Shaping a nanobody against a Monosporascus RanBP2-type protein

A histidine sits on a loop between a glycine and a lysine, offering a ring that can either pack against a neighbour or share a hydrogen bond. It belongs to the target of this design run, a RanBP2-type domain-containing protein from an unclassified Monosporascus, and the sequence used may be just one domain of it. No binder here was made or tested, so every structure and binding effect is a prediction.

The target sequence was: MAEEPIRNATKHWACMGPVGDSRCQAGNDIADVRCRKCQKERGEGDEALANDAYGHKIGTFKTRDTVEYDYTAAGNQVNGGPQANGT

The starting binder, a nanobody of 118 residues, was: QVQLVETGGGLVQPGGSLKLSCAASGSISNILLMGWYRQAPGKQRELVATMFSDGFTTSEDSVKGRFTISRDNAKNTVYLQMNSLKPEDTAVYYCNAYRGGYDPEAYWGQGTQVTVSS

Residues are numbered sequentially along each chain, without an antibody numbering scheme. A script chose the replacements, always in the binder, and each candidate was compared with the best design so far, the current lead. The starting design, which had no reliable modelled position on the target, was the first lead.

The first candidate combined N96T and Y98E in CDR3, where neither original residue had contacts that could be assigned. Introduced into the current lead, the pair produced a predicted loss in binding and was dropped. The candidate also failed to settle on the target, leaving no contacts to explain the difference.

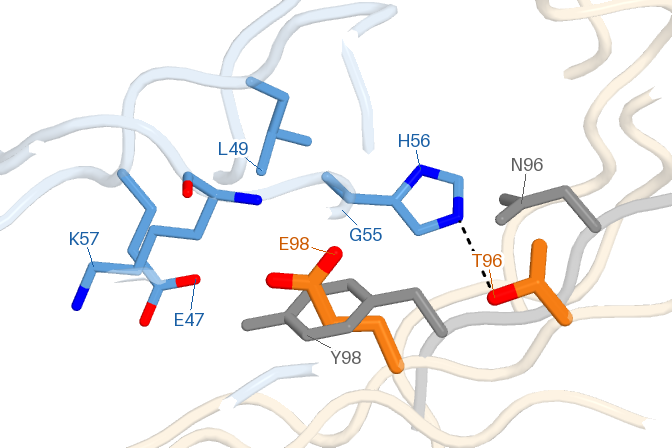
N96T and Y98E near target E47, L49, H56 and K57, with old side chains in gray, new ones in orange and target residues in blue. The close-ups each come from a single predicted structure, whose polar contacts are dashed; a bond that most other predictions lack is treated as absent in the text.

Next came F56W in CDR2, replacing a phenylalanine with no known partners. The variant gained predicted affinity and became the current lead. The complex now had a defined arrangement, with the tryptophan lying against target H12, G27, N28, D29 and R36. Its larger ring system, which carries a polar NH, probably suited this broad, polar patch better than phenylalanine did.

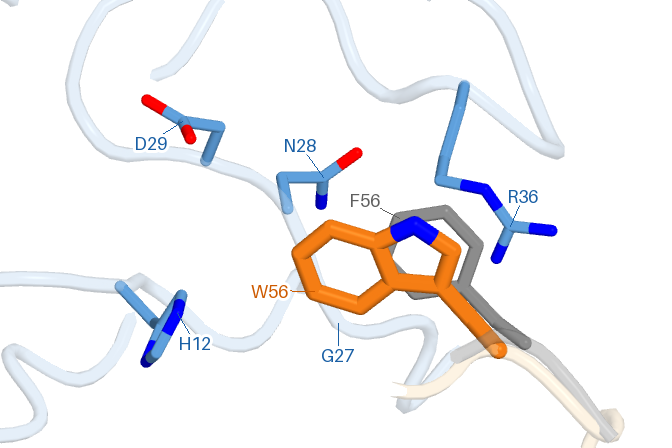
F56W with target H12, G27, N28, D29 and R36.

L32Q changed a CDR1 leucine that rested against target Q25. Compared with the current lead, it was predicted to be weaker and was set aside. The binder no longer docked convincingly. Glutamine opposite glutamine might look like a match, but the leucine was probably supplying nonpolar packing that an amide could not.

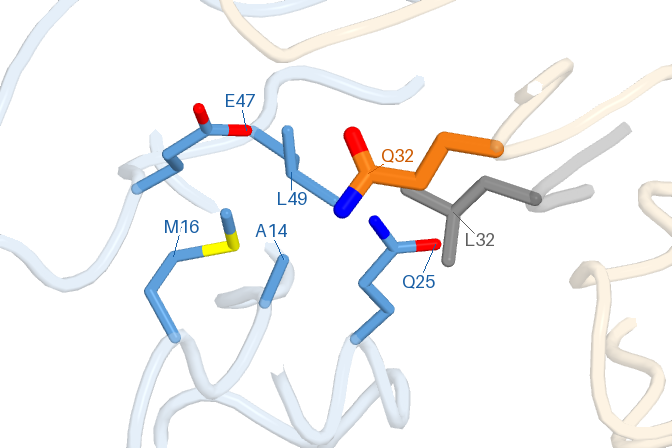
L32Q near target A14, M16 and Q25.

Another candidate paired L32D with Y98I. The leucine touched target Q25, while the tyrosine hydrogen-bonded to target E47 and leaned on H56 and K57. In this binder, the pair sharply reduced predicted binding and was discarded. No dependable complex emerged. Aspartate put a charge at a packing position and isoleucine removed both ring and hydroxyl, so either could have been responsible.

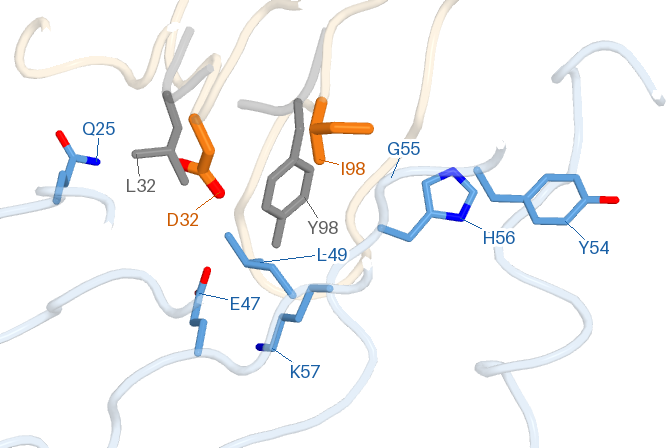
L32D and Y98I near target Q25, E47, H56 and K57.

G101H and E105A were tried together in CDR3. The glycine's backbone hydrogen-bonded to target E47, and the glutamate only grazed target V78. Against the target, the pair made for a better predicted binder, and both were carried forward. The histidine met target M16 and R23, and the alanine met N76. Nearby, binder A106 formed backbone-to-backbone hydrogen bonds with target N76 and V78, as did binder W108 with V78. The gain could have come from the added ring or from a smaller side chain letting the backbones approach.

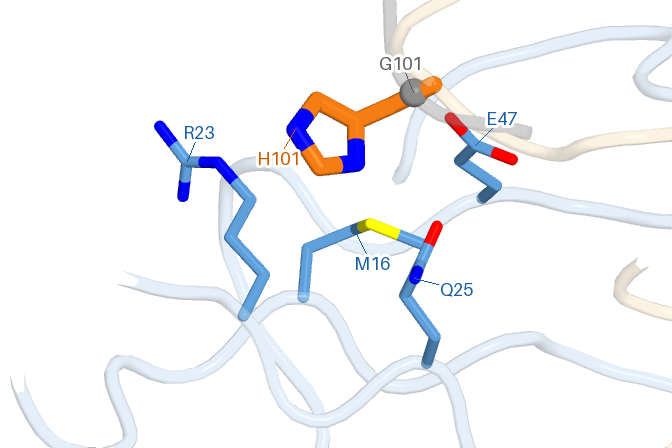
G101H with target M16, R23, Q25 and E47.

H101G then took away the histidine touching target M16 and R23. The reversal left the modelled complex about as stable as before, so the current lead kept its histidine. Glycine regained its backbone bond to target E47, while binder Y37 lost contact with target G55. Since this candidate still carried A105, the earlier gain probably came mostly from E105A.

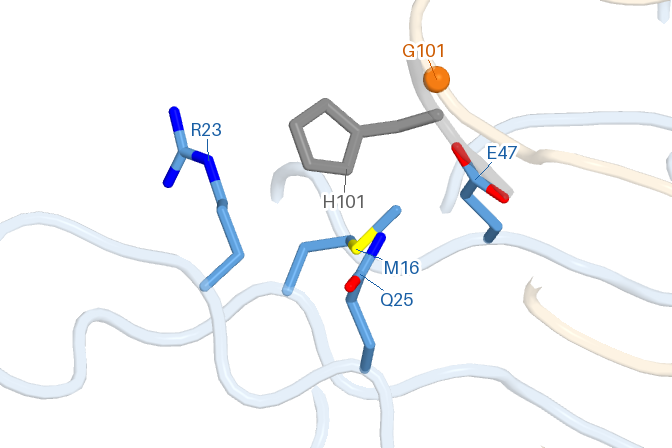
H101G with target M16, R23, Q25 and E47.

L32T and Y98E replaced the leucine on target Q25 and the tyrosine that bonded to target E47 and touched L49, H56 and K57. Introduced into the current lead, they produced a large loss in predicted binding and were not kept. The candidate had no clear docking position. Glutamate may have been repelled by target E47, and threonine offered less nonpolar surface than leucine, but their effects could not be separated.

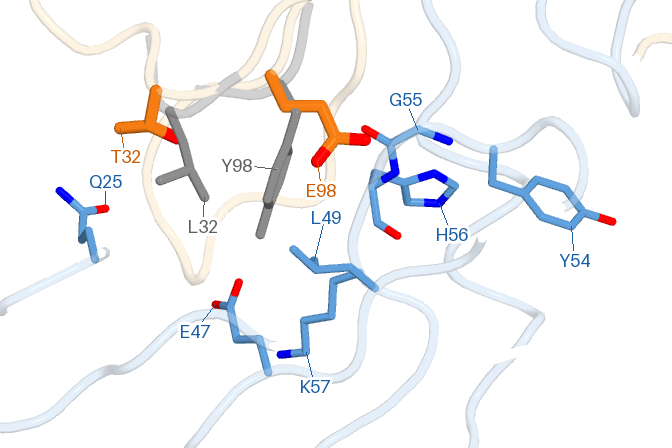
L32T and Y98E, laid onto the earlier design's pose, near target Q25, E47, H56 and K57.

W56Y exchanged the CDR2 tryptophan that covered target H12, G27, N28, D29 and R36. The variant roughly kept its predicted affinity, and the current lead stayed as it was. Tyrosine held on to target G27, N28 and R36 but not H12 or D29. Binder F52 also lost target H12, and binder Y98 traded packing on target H56 for packing on E47. An aromatic ring bearing a polar group seemed sufficient here, even with a smaller footprint.

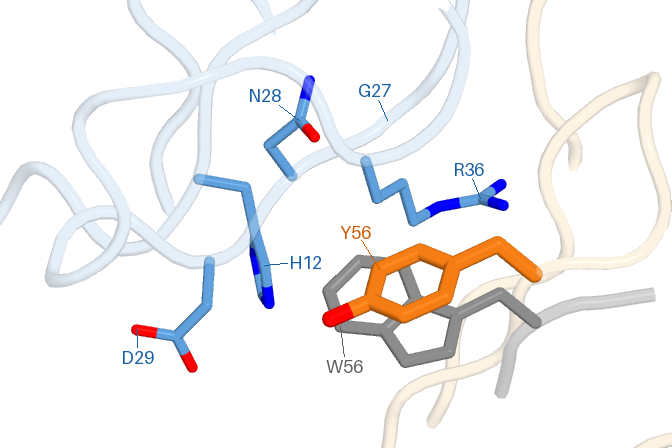
W56Y with target H12, G27, N28, D29 and R36.

F52T came with Y98R. The CDR2 phenylalanine lay against target H12, G27 and L49, and the tyrosine still joined target E47, L49, H56 and K57. Relative to the current lead, the candidate was predicted to be much weaker and was dropped. It found no consistent place on the target. Arginine could in principle pair with target E47, but losing both aromatic rings probably outweighed any such attraction.

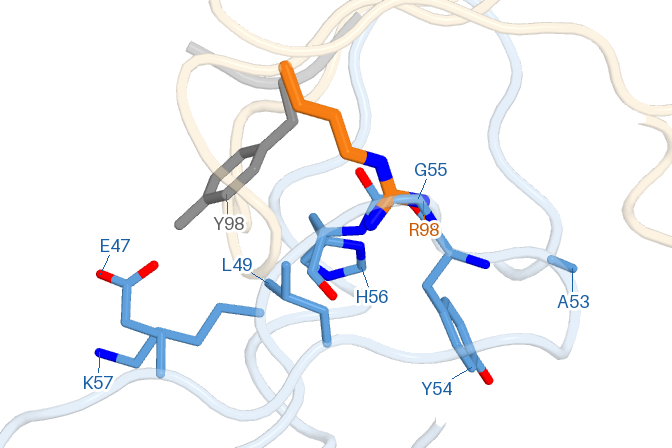
Y98R, laid onto the earlier design's pose, near target E47, L49, H56 and K57.

D54N and T58V both fell in CDR2, where the aspartate formed a salt bridge with target R36 and the threonine touched target H12. In this binder, the pair greatly boosted predicted binding and gave a new lead. Asparagine gave up the salt bridge, settled against target A26 and hydrogen-bonded to the backbone of G27, while valine stayed on H12. Binder L32 reached target A14, and hydrogen bonds to target Q25 appeared from the backbone of binder N30 and from binder S53. CDR1 and CDR2 seemed to sit more snugly, though neither replacement could be credited alone.

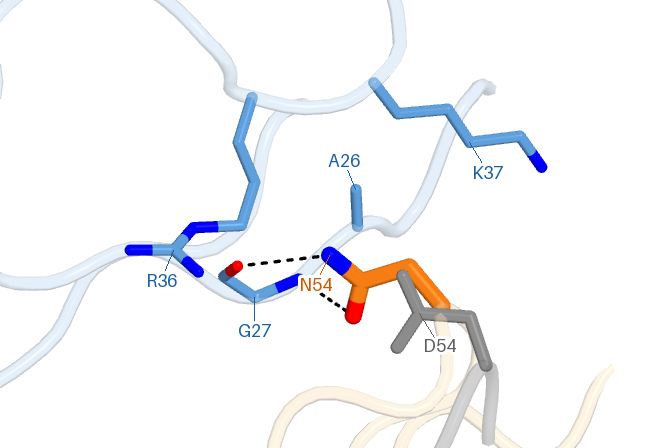
D54N with target A26, G27, R36 and K37.

Y98W, on its own, enlarged the ring that bonded to target E47 and rested on H56. It made for a far worse predicted binder and was rejected. The modelled complex lost its definition, which suggested that being aromatic was not enough. Tryptophan lacks the hydroxyl that presumably reached target E47, and it may also have been too wide.

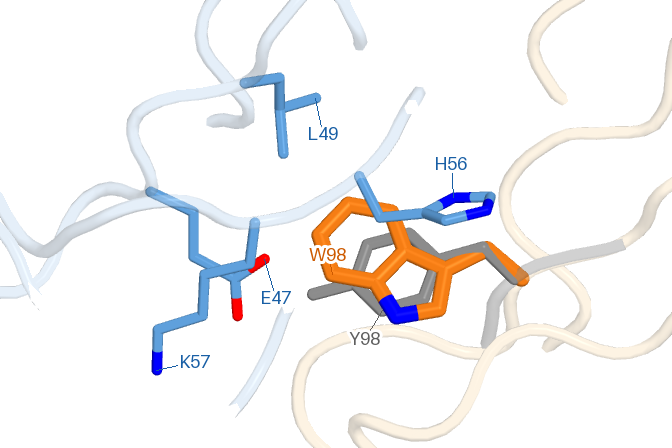
Y98W, laid onto the earlier design's pose, near target E47, L49, H56 and K57.

N30I in CDR1 was combined with N96S in CDR3. The first asparagine bonded through its backbone to target Q25, and the second hydrogen-bonded to target H56. The pair strongly destabilized the predicted complex and was left behind. Serine kept the bond to H56, but isoleucine made no lasting contact, and the binder shifted. Binder H101 swapped a backbone bond to target Q25 for one to E47, and binder Y102 lost its hold on target R23 and Q25. The weakened grip around Q25 was a plausible cause, although either replacement could have triggered it.

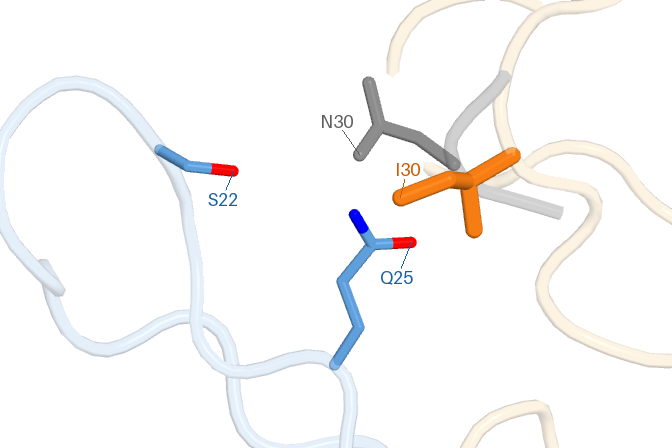
N30I near target S22 and Q25.

N54T altered the CDR2 asparagine that touched target A26 and bonded to the backbone of G27. Introduced into the current lead, it produced a large predicted loss in binding and was not retained. No trustworthy arrangement remained. Both aspartate and asparagine had allowed docking, so threonine's shorter, branched shape may have fitted this part of the loop poorly.

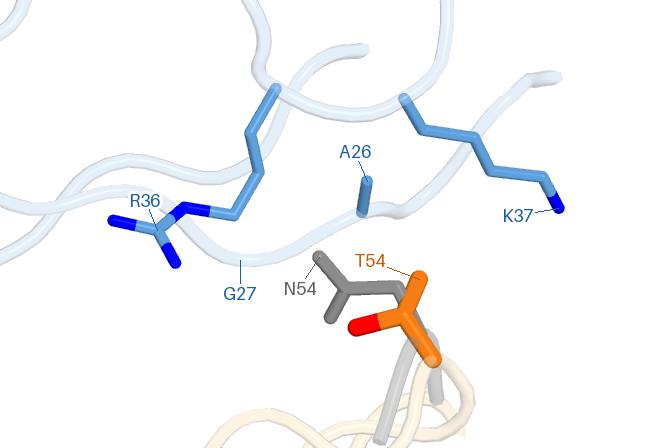
N54T, laid onto the earlier design's pose, near target A26, G27, R36 and K37.

T50I changed a CDR2 threonine that had no persistent contact with the target. The variant gained predicted affinity and took over as the current lead. Isoleucine reached target N51, and the framework joined in, with binder Y37 hydrogen-bonding to the backbone of target N51 and binder Q44 to target Y54. The slightly longer nonpolar side chain probably filled a gap and helped seat this target loop.

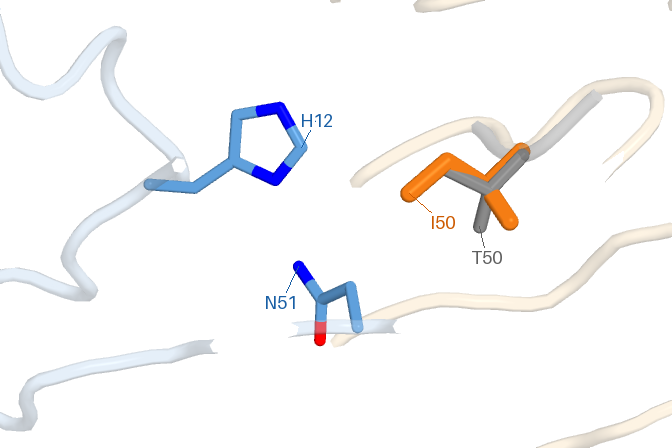
T50I with target H12 and N51.

Y98W was then tried in this new background, where the tyrosine still bonded to target E47 and touched H56. Compared with the current lead, it was predicted to be far weaker and was discarded. Docking again became uncertain, so the added contacts around target N51 apparently could not make up for the tyrosine.

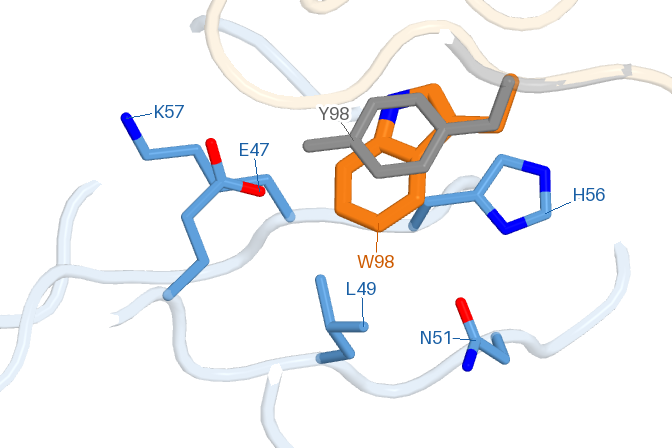
Y98W, laid onto the earlier design's pose, near target E47, N51, H56 and K57.

I50Q replaced the isoleucine resting on target N51. In this binder, it reduced predicted binding severely, and the isoleucine stayed. The candidate had no well-defined fit. Threonine had been tolerated, so polarity alone was an unlikely explanation. The space seemed to prefer a compact, branched side chain to a long, flexible amide.

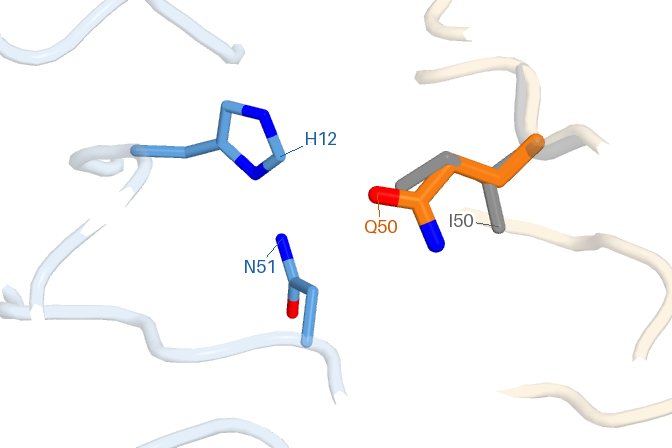
I50Q, laid onto the earlier design's pose, near target H12 and N51.

L33Q and Y98N changed a CDR1 leucine and the CDR3 tyrosine that both lay against target H56, the tyrosine also bonding to target E47. Together they made for a much worse predicted binder and were dropped. The model gave no reliable complex. Amides probably made poor packing partners for the histidine ring, though the share due to each was unknown.

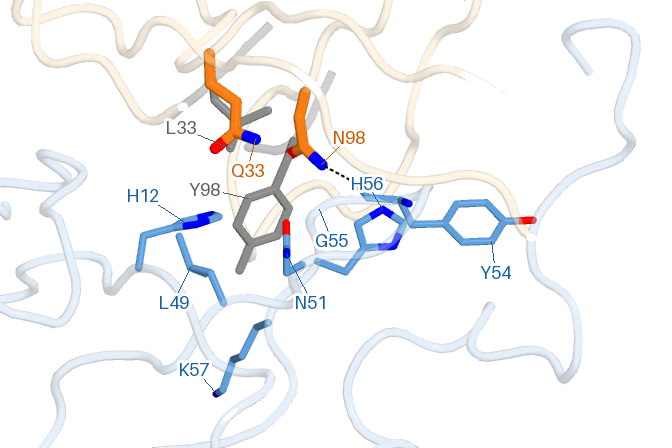
L33Q and Y98N near target L49, Y54, H56 and K57.

The best design overall carried T50I, D54N, F56W, T58V, G101H and E105A. It had a confidently modelled interface and was predicted to bind far better than the start.

Its sequence was: QVQLVETGGGLVQPGGSLKLSCAASGSISNILLMGWYRQAPGKQRELVAIMFSNGWTVSEDSVKGRFTISRDNAKNTVYLQMNSLKPEDTAVYYCNAYRGHYDPAAYWGQGTQVTVSS

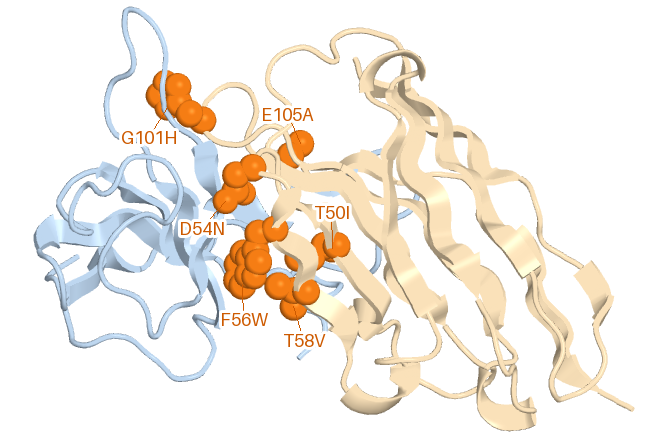
The final complex, with the target in pale blue, the binder in pale orange and the side chains that differ from the start as orange spheres.

For this target, the predictions favor a binder with tryptophan or tyrosine at position 56, spread over target G27, N28 and R36, with F52 and V58 on target H12. They favor a neutral N54 bonding to the backbone of target G27 and a compact, nonpolar I50 against target N51. Binder L32 packs on target A14 and Q25, with that glutamine also held by hydrogen bonds from all three CDRs. Binder Y98 bridges target E47 and H56, supported by L33 and N96. A small residue at binder position 105 appears to let the following backbone pair with target N76 and V78, while position 101 accepts histidine or glycine.

The clearest things to avoid, according to the predictions, are glutamine at binder positions 32 and 50, threonine at 54 and tryptophan at 98. Every candidate that gave up Y98 fared worse, although only the tryptophan was tried alone.